The binder is a nanobody, a single-domain antibody fragment, and this is the sequence it starts from: QVQLVESGGGLVQPGGSLRLSCAASGFTFSIAIMAWFRQAPGKEREGVSWLLTQSGPTTYVDSVKDRFTISRHNANNTVYLQMNMLKPEDTAIYYCAAAKTIIGYRRTEAYDYWGQGTQVTVSS
The target is the bacterial nucleoid-associated protein CML13_02905, possibly just one domain of it: MAGVGKLLKQAQKMQKQMEAVQAELSNTILEVSSGGGAINVKINGQGEFQAFKIDPEFLKEDAEFVEETLLAAVQEAATKAKETSEEAMGAVTGGMGGFPGLM

Folding the sequences together gives this model.
């Protein structure tokens, strides 16, 4: 009986920590600079794009080359956001991985 | 101490093929683009092909499109130019170059590092 209440309390702590990390990720801005500064992308830790800046001279290049370069920059930003989120959530779940009361 | 060394040039008949190599050493993560330029006798150095080193996109001058392919071998820091269906007007010294930014990448002045060149001659 005492073990069940202990597990519920630990689960509630983990849920609050996960909610706090998710909120912090939404407010965390990640920046990717590509092409030696020609392309800058901002994305938050939840994978939501915030800003996109492109050097005006680069925009004059062949459309296909510009499109491929921009796609690569966006993909890099999305990967960085995913890695950041996984690291932050991993720290919460890894530090709270079990319910020691059941053991 | 970035260093670029070209190889693979030579004499070839019209319609033939050559593969140029650019061995790079001393590279840092700050290199944004690698390129091939060429200089024909009596002409200015002109761009041929470009490759973004981090992301991979490539582009070409119109006169070599569908005949030349730029590529990179990740394991040995080597950039290649596969040159097919060679024509006499492709005769030139071919140079490998690298730059820290893609801004202005078509111009020779944008490039921080140059190889010494390799001769390609297309002649019957």
């Amino acid at each position: 009986m005492a073990g069940v209440g202990k597990l519920l309390k630990q689960a509630q702590k983990m849920q609050k920590q996960m909610e706090a990390v998710q909120a912090e990720l939404s407010n965390t801005i990640l920046e990717v600079s590509s092409g030696g500064g020609a392309i800058n992308v901002k994305i938050n830790g939840q994978g939501e794009f915030q800003a996109f800046k492109i050097d005006p001279e680069f925009l004059k290049e062949d459309a296909e080359f510009v499109e491929e370069t921009l796609l690569a920059a966006v993909q890099e930003a999305a990967t960085k956001a995913k890695e950041t989120s996984e690291e932050a959530m991993g720290a919460v779940t890894g530090g709270m991985g079990g319910f020691p009361g059941l053991m | 101490q970035v260093q670029l060394v070209e190889s693979g040039g030579g004499l070839v008949q019209p319609g033939g093929s050559l593969r140029l190599s650019c061995a790079a050493s001393g590279f840092t993560f700050s290199i944004a683009i690698m390129a091939w330029f060429r200089q024909a006798p009596g002409k200015e150095r002109e761009g041929v092909s470009w490759l973004l080193t981090q992301s991979g996109p490539t582009t070409y001058v119109d006169s070599v499109k569908d005949r030349f392919t730029i590529s990179r071998h990740n394991a040995n820091n080597t950039v290649y130019l596969q040159m097919n269906m060679l024509k006499p007007e492709d005769t030139a010294i071919y140079y490998c170059a690298a730059a820290k930014t893609i801004i202005g990448y078509r111009r020779t002045e944008a490039y921080d590092y140059w190889g010494q060149g390799t001769q390609v001659t297309v002649s019957s």

Proteins of this kind bind DNA and help organize the bacterial chromosome. The site considered here combines a helical face (Glu57, Phe58, Glu64, Phe65, Glu68, Thr69, Leu71, Ala72, Gln75, Glu76) with a strand-and-loop edge (Ser34 to Ala38, Asp55, Glu61, Asp62). It is strongly acidic, with greasy spots at the two phenylalanines and small glycines at the edge. Binder residues are counted straight along the chain, not by an antibody numbering scheme. Structures and outcomes alike are computed: every change in binding below is a forecast, not a measurement. The starting nanobody has no reliably modelled placement on the target, so its contacts can't be listed. In each round, swaps are tried on the incumbent, the best design so far.

Compare the Leu52 to Ser variant with the incumbent: which binds the target more tightly? Leu52 sits in CDR2, and its partners are unknown.

Prediction: the incumbent does. The serine variant has no trustworthy pose either, so contacts can't explain the loss. Serine is smaller and more polar than leucine, so lost greasy surface is a plausible cause. Leu52 stays.

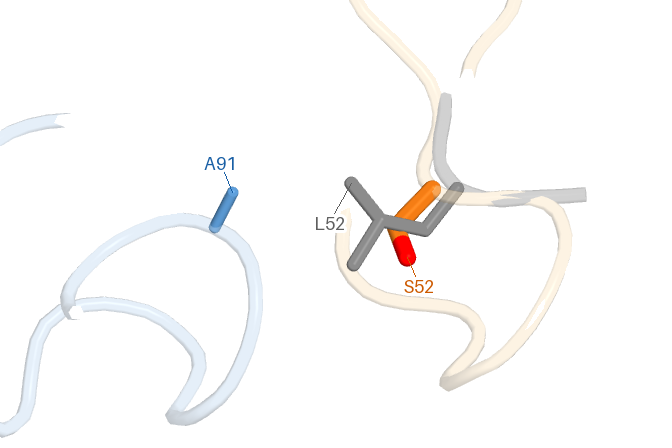
Leu52 to Ser, with the old side chain in gray, the new one in orange and the target's Ala91 in blue, the old binder being laid onto the new pose. Here and below, any dashes link polar atoms that lie close in one sampled model; a bond that most other predictions lack is treated as absent in the text.

Is this nanobody a worse binder after Thr59 to Leu in CDR2 and Ile102 to Asn in CDR3 than the incumbent is? Neither old residue has a dependable set of contacts.

Prediction: no, it binds about the same. The new pair has no clear pose, and two swaps at once could hide opposing effects. The incumbent is unchanged.

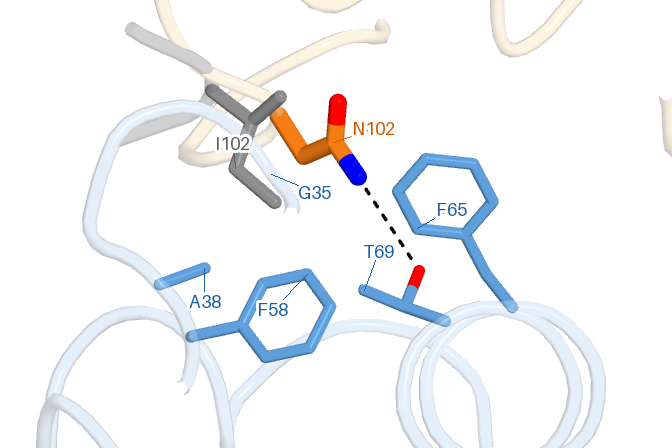
Ile102 to Asn, shown with target residues Gly35, Ala38, Phe58, Phe65 and Thr69.

Is the variant with Thr59 to Val in CDR2 and Thr101 to Gly in CDR3 the better binder here? The contacts of both threonines are still unresolved.

Prediction: no, it is comparable. Glycine strips Thr101 of its side chain, yet the pair shows no net cost. Without a reliable pose, it's unclear whether valine compensates. Both threonines stay.

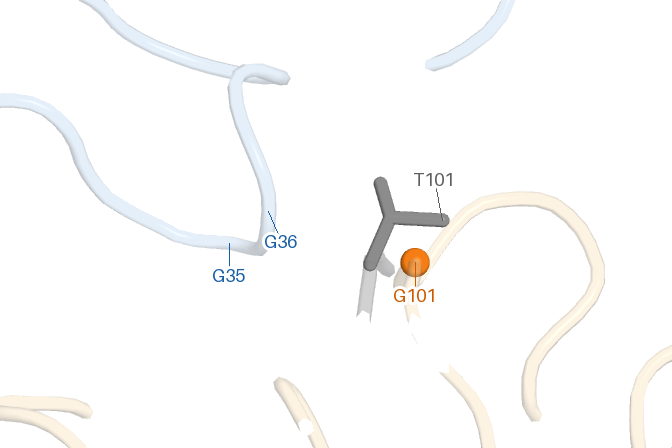
Thr101 to Gly, shown with target residues Gly35 and Gly36.

Had the design carried Thr101 to Lys, would it have held the target more firmly? This swap is alone in CDR3, at a threonine whose partners aren't known.

Prediction: no, less firmly. A positive charge might seem welcome on an acidic target, but charge helps only where it can reach a partner. Lysine is much longer than threonine, so it may simply fit poorly; no pose is clear enough to check. Thr101 stays.

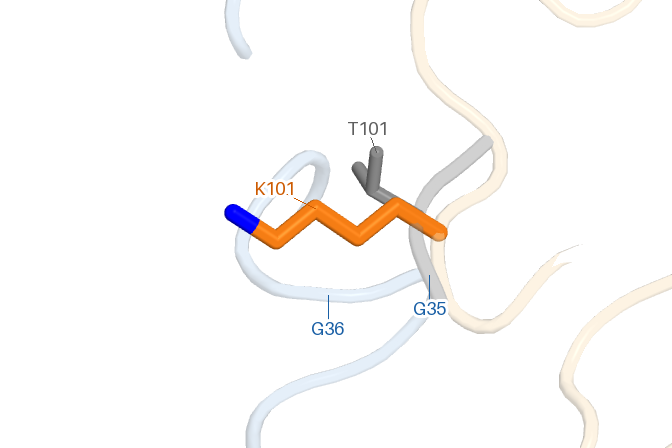
Thr101 to Lys, shown with target residues Gly35 and Gly36.

Compare the incumbent with a variant carrying Thr58 to Arg in CDR2 plus Ile103 to Thr and Gly104 to Met in CDR3: which binds more tightly? None of the three old residues has readable contacts.

Prediction: neither; they look equivalent. The variant brings in charge, polarity and bulk together, and with no confident structure their effects can't be separated. The incumbent stands.

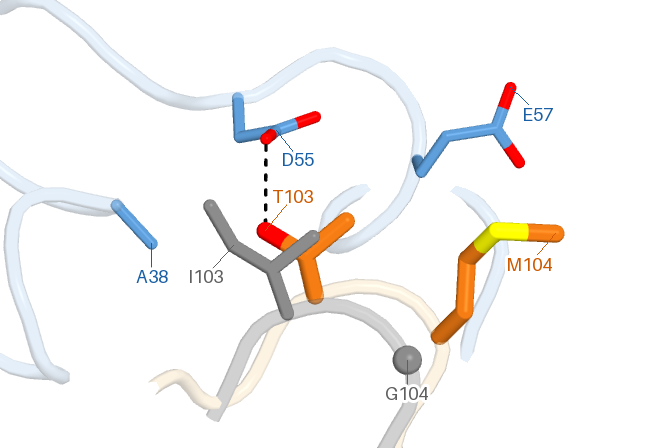
Ile103 to Thr and Gly104 to Met, shown with target residues Ala38, Asp55 and Glu57.

Is the nanobody a worse binder after Thr101 to Ser and Ile103 to Pro, both in CDR3, than the incumbent is? What the old pair touches remains unresolved.

Prediction: yes, it binds worse. Serine keeps threonine's hydroxyl, while proline restricts the backbone, so proline may be the costlier change. That is only an inference, since the two came together and neither has a clear pose. Both old residues stay.

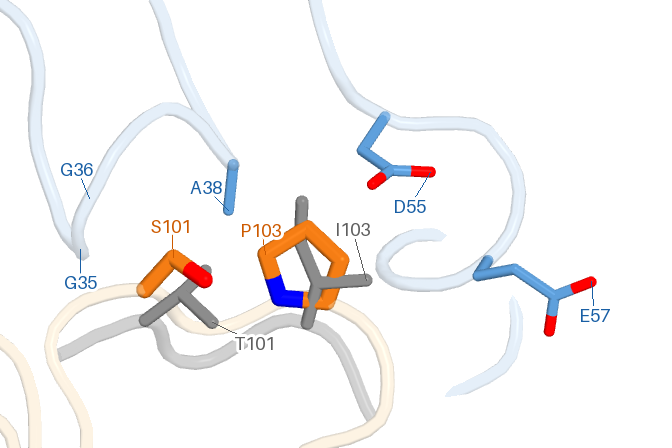
Thr101 to Ser and Ile103 to Pro, shown with target residues Gly35, Gly36, Ala38, Asp55 and Glu57.

Is the Thr101 to Leu variant the better binder here? It changes one CDR3 residue, again with no known partners.

Prediction: no, worse. Leucine is uncharged, so charge alone can't account for the trouble at this position. Leucine and lysine are both bulkier than threonine, which hints at limited room, though no reliable pose confirms it. Thr101 stays.

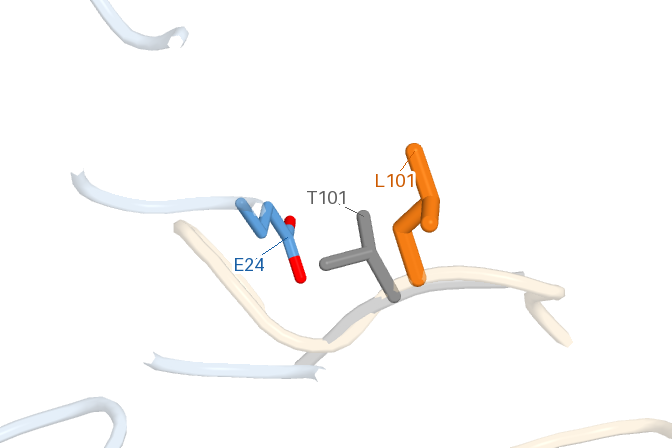
Thr101 to Leu, shown with target residue Glu24, the old binder being laid onto the new pose.

Had the design carried Thr58 to Ile in CDR2 and Ile103 to Asp in CDR3, would it have gripped the target more firmly? The old contacts are unknown at both positions.

Prediction: no, less firmly. Aspartate puts a negative charge on a binder facing an acidic target, so repulsion may contribute. The isoleucine came with it, and the structure is too uncertain to divide the blame. The incumbent is unchanged.

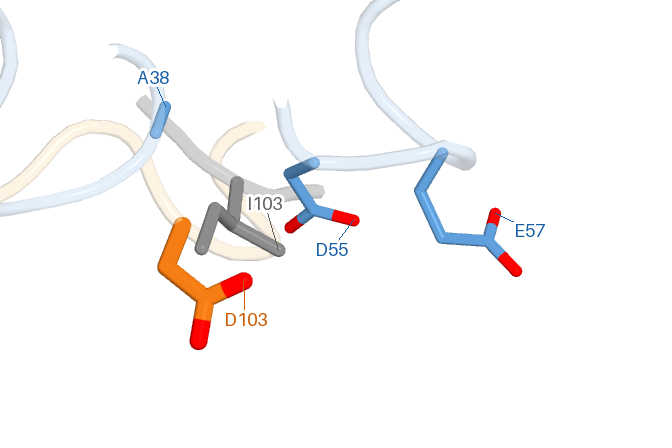
Ile103 to Asp, shown with target residues Ala38, Asp55 and Glu57.

Compare the Ser55 to Arg variant with the incumbent: which binds the target more tightly? Ser55 is in CDR2, and its contacts are unresolved.

Prediction: the Arg55 variant, which becomes the incumbent. It also has a confident modelled interface, so contacts can now be read. Arg55 lies against the target's Ala72 and Gln75, and its side chain hydrogen-bonds to the backbone of Gln75. Arginine's length and polar tip probably let it do what a short serine could not.

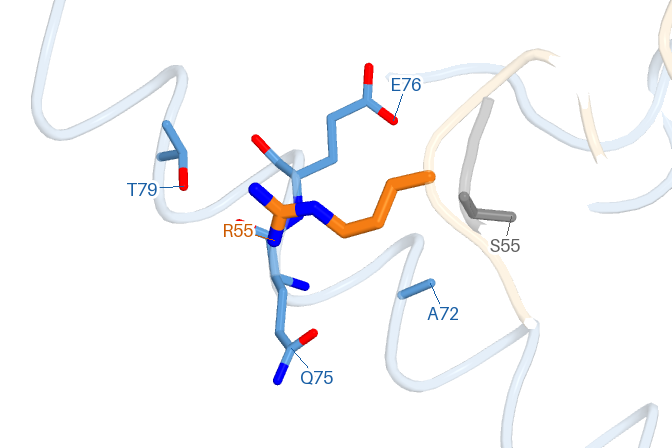
Ser55 to Arg, shown with target residues Ala72, Gln75, Glu76 and Thr79.

Is the nanobody a worse binder after Ala32 to Gly in CDR1 and Pro57 to Val in CDR2 than the incumbent is? Ala32 rests on the target's Gly35, and Pro57 covers Phe65, Glu68 and Thr69.

Prediction: yes, far worse. The confident pose disappears. Glycine removes a small contact and loosens the backbone, while valine lacks proline's rigid ring; either could matter, and the round can't say which. Both old residues stay.

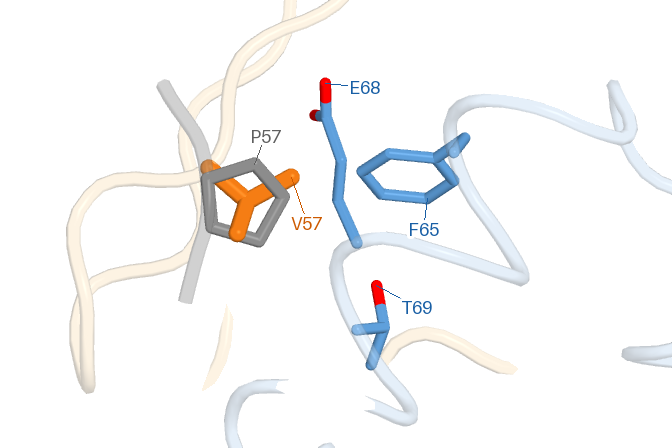
Pro57 to Val, shown with target residues Phe65, Glu68 and Thr69.

Is the variant with Leu52 to Pro and Gly56 to Pro in CDR2, plus Arg106 to Lys in CDR3, the better binder here? Leu52 packs against the target's Phe65, Gly56 makes only slight contact with Ala72, and Arg106 forms a salt bridge with Asp62.

Prediction: no, far worse, again with no dependable pose. Two prolines probably strain the CDR2 loop. Lysine keeps the positive charge of Arg106, but its own effect can't be isolated. The incumbent stands.

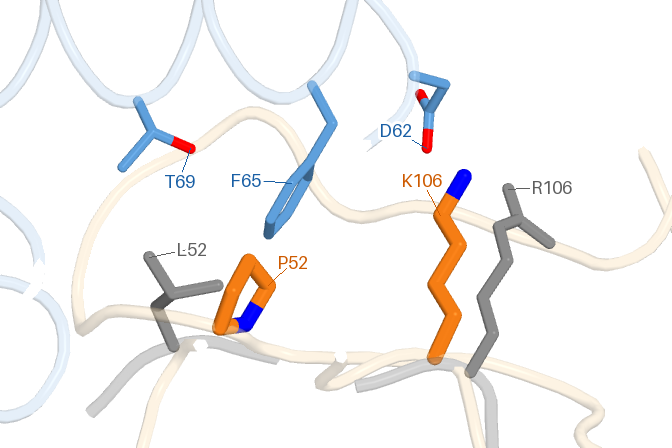
Leu52 to Pro and Arg106 to Lys, shown with target residues Asp62, Phe65 and Thr69, the variant being laid onto the earlier design's pose.

Had the design carried Ala32 to Leu in CDR1 and Ile102 to Arg in CDR3, would it have held on more firmly? Ala32 touches Gly35. Ile102 nestles among Gly35, Ala38, Phe58 and Phe65, and its backbone hydrogen-bonds with that of Gly35.

Prediction: no, far less firmly, and the pose is lost. A charged arginine is a poor match for the greasy surroundings of Ile102, a likely part of the problem, though the bulkier Leu32 may share it. Ala32 and Ile102 stay.

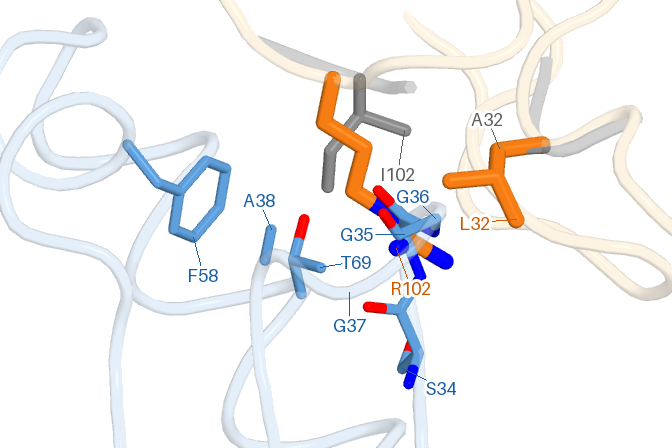
Ala32 to Leu and Ile102 to Arg, shown with target residues Ser34, Gly35, Gly36, Gly37, Ala38, Phe58 and Thr69, the variant being laid onto the earlier design's pose.

Compare the incumbent with a variant carrying Arg55 to Ser in CDR2 and Lys100 to Arg in CDR3: which binds more tightly? Arg55 has its contacts with Ala72 and Gln75, while Lys100 only grazes Gly35 and Gly36.

Prediction: the incumbent does, by a wide margin. The variant has no reliable pose. Returning position 55 to serine gives up arginine's reach, which fits the earlier gain there, although Arg100 changed too. Arg55 and Lys100 stay.

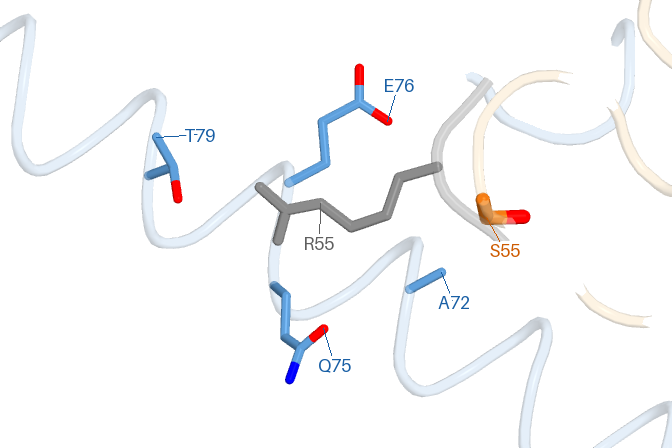
Arg55 to Ser, shown with target residues Ala72, Gln75, Glu76 and Thr79.

Is the nanobody a worse binder after Arg55 to Tyr in CDR2 plus Ile103 to Phe and Gly104 to Arg in CDR3 than the incumbent is? Besides Arg55's contacts, this touches Ile103, which packs on Ala38, Asp55, Glu57 and Phe58, and Gly104, whose backbone hydrogen-bonds to Glu61.

Prediction: yes, far worse, with no confident pose. Tyrosine is large but lacks arginine's charge, and both CDR3 residues become much bulkier. Any of the three could be responsible. The incumbent is kept.

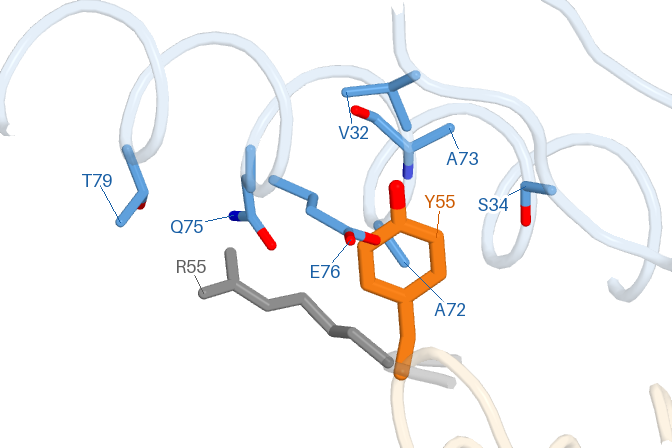
Arg55 to Tyr, shown with target residues Val32, Ser34, Ala72, Ala73, Gln75, Glu76 and Thr79, the variant being laid onto the earlier design's pose.

Is the variant with Leu52 to Asp in CDR2 and Thr101 to Val in CDR3 the better binder here? Leu52 packs on Phe65, and Thr101 lightly brushes Gly35 and Gly36.

Prediction: no, far worse, and the pose is no longer dependable. Aspartate swaps a greasy contact for a negative charge near acidic residues, which is probably unfavorable. Valine's share is unknown. Leu52 and Thr101 stay.

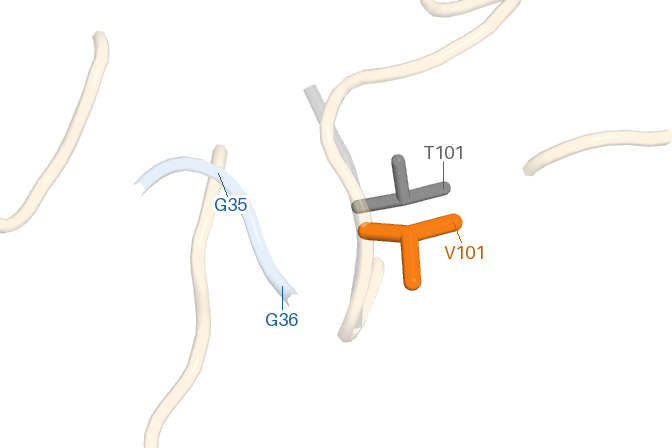
Thr101 to Val, shown with target residues Gly35 and Gly36.

Had the design carried Ala32 to His in CDR1 with Leu52 to Lys and Thr59 to Tyr in CDR2, would it have held the target more firmly? Ala32 rests on Gly35, Leu52 packs on Phe65, and Thr59 makes slight contact with Phe65.

Prediction: yes, more firmly, so all three swaps are carried forward. His32 packs on Gly35 and Gly36 and hydrogen-bonds to the backbone of Gly36. Lys52 keeps the Phe65 contact and adds a hydrogen bond to Thr69. Tyr59 packs on Phe65 and Glu68 and hydrogen-bonds to Glu68. Arg55 loses its packing on Ala72 and Gln75, and Pro57 its contact with Phe65. The likely net benefit is larger side chains that add polar bonds without abandoning the greasy patch, but the credit is shared.

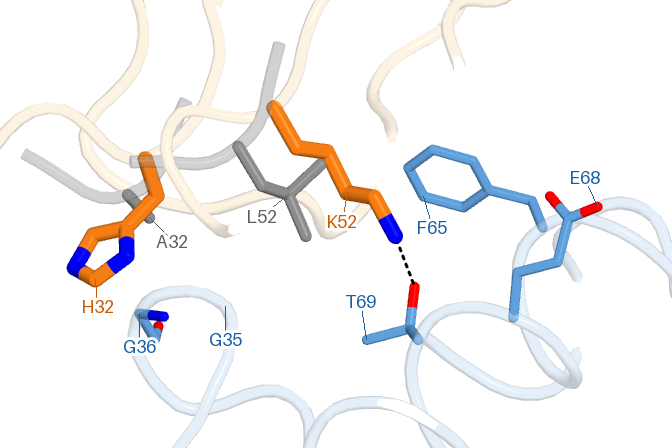
Ala32 to His and Leu52 to Lys, shown with target residues Gly35, Gly36, Phe65, Glu68 and Thr69.

Compare the variant carrying Pro57 to Phe in CDR2 and Tyr105 to Arg in CDR3 with the incumbent: which binds more tightly? Pro57 packs on Glu68. Tyr105 packs on Glu61, Asp62 and Phe65 and hydrogen-bonds to Asp62.

Prediction: the Phe57 and Arg105 variant, the new incumbent. Phe57 still packs on Glu68, and Arg105 forms salt bridges with Glu61 and Asp62 while staying on Phe65. Lys52 and Arg55 both gain salt bridges with Glu68, whereas His32 loses its hydrogen bond and Tyr59 its contacts with Glu68. More positive charge meeting acidic residues is the likeliest reason, though the pair can't be split.

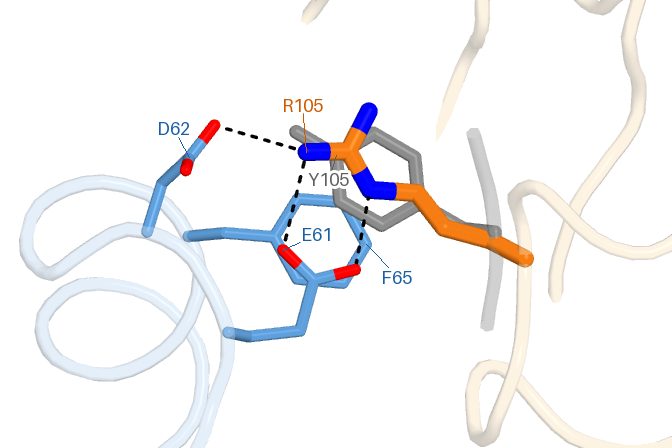
Tyr105 to Arg, shown with target residues Glu61, Asp62 and Phe65.

Is the nanobody a worse binder after Lys52 to Phe than the incumbent is? Lys52, in CDR2, packs on Phe65, hydrogen-bonds to its backbone and to Thr69, and forms a salt bridge with Glu68.

Prediction: yes, far worse. Phe52 still packs on Phe65 but makes none of the polar contacts, and the binder's Ile33 loses its own contact with Phe65. With only one swap, the inference is fairly direct: greasy contact alone doesn't replace lysine's charge and hydrogen bonds. Lys52 stays.

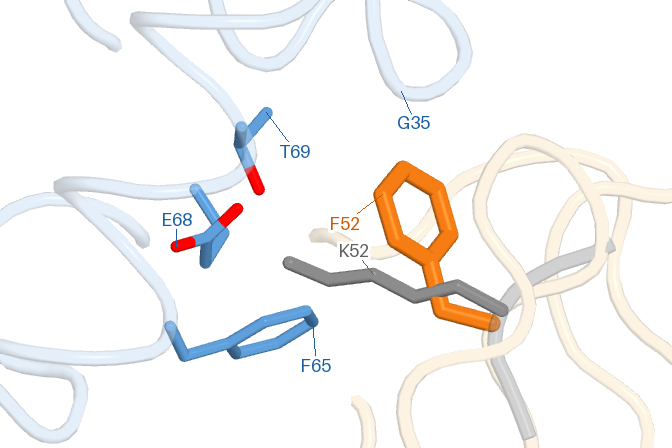
Lys52 to Phe, shown with target residues Gly35, Phe65, Glu68 and Thr69.

The overall best is therefore the design with His32, Lys52, Arg55, Phe57, Tyr59 and Arg105, predicted to bind far better than the start: QVQLVESGGGLVQPGGSLRLSCAASGFTFSIHIMAWFRQAPGKEREGVSWLKTQRGFTYYVDSVKDRFTISRHNANNTVYLQMNMLKPEDTAIYYCAAAKTIIGRRRTEAYDYWGQGTQVTVSS

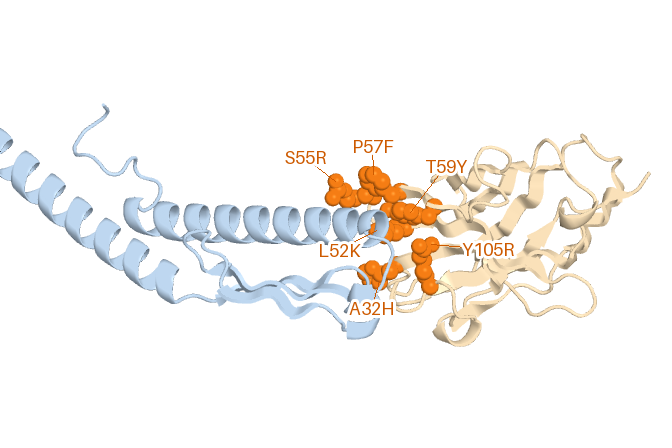
The whole complex, with the target in pale blue, the binder in pale orange and the side chains that differ from the start as orange spheres.

What does this target want from a binder? The predictions favor positive charge placed within reach of its acids. Position 52 wants a long, positively charged side chain that can also lie on Phe65; lysine does both, while serine and phenylalanine each lose out alone. Position 55 favors arginine, which the model now pairs with Glu68. In CDR3, Arg105, Arg106 and Arg107 face Glu61, Asp62 and Glu57, although only position 105 gained its arginine here, alongside Phe57.

Between those charges, the interface favors a greasy core. Ile102 fills it among Gly35, Ala38, Phe58, Phe65 and Thr69, and Ile103 sits beside it; charge looks risky at both, though those tests were mixed. Aromatic residues at 57 and 59 and histidine at 32 are favored as parts of successful groups, not proven individually. Thr101 is best left alone: its side chain hydrogen-bonds to the backbone of Gly35 and Gly36, and lysine and leucine are each predicted to weaken binding there. The things to avoid are negative charge facing this acidic surface, prolines forced into the loops, and greasy bulk that costs a polar contact.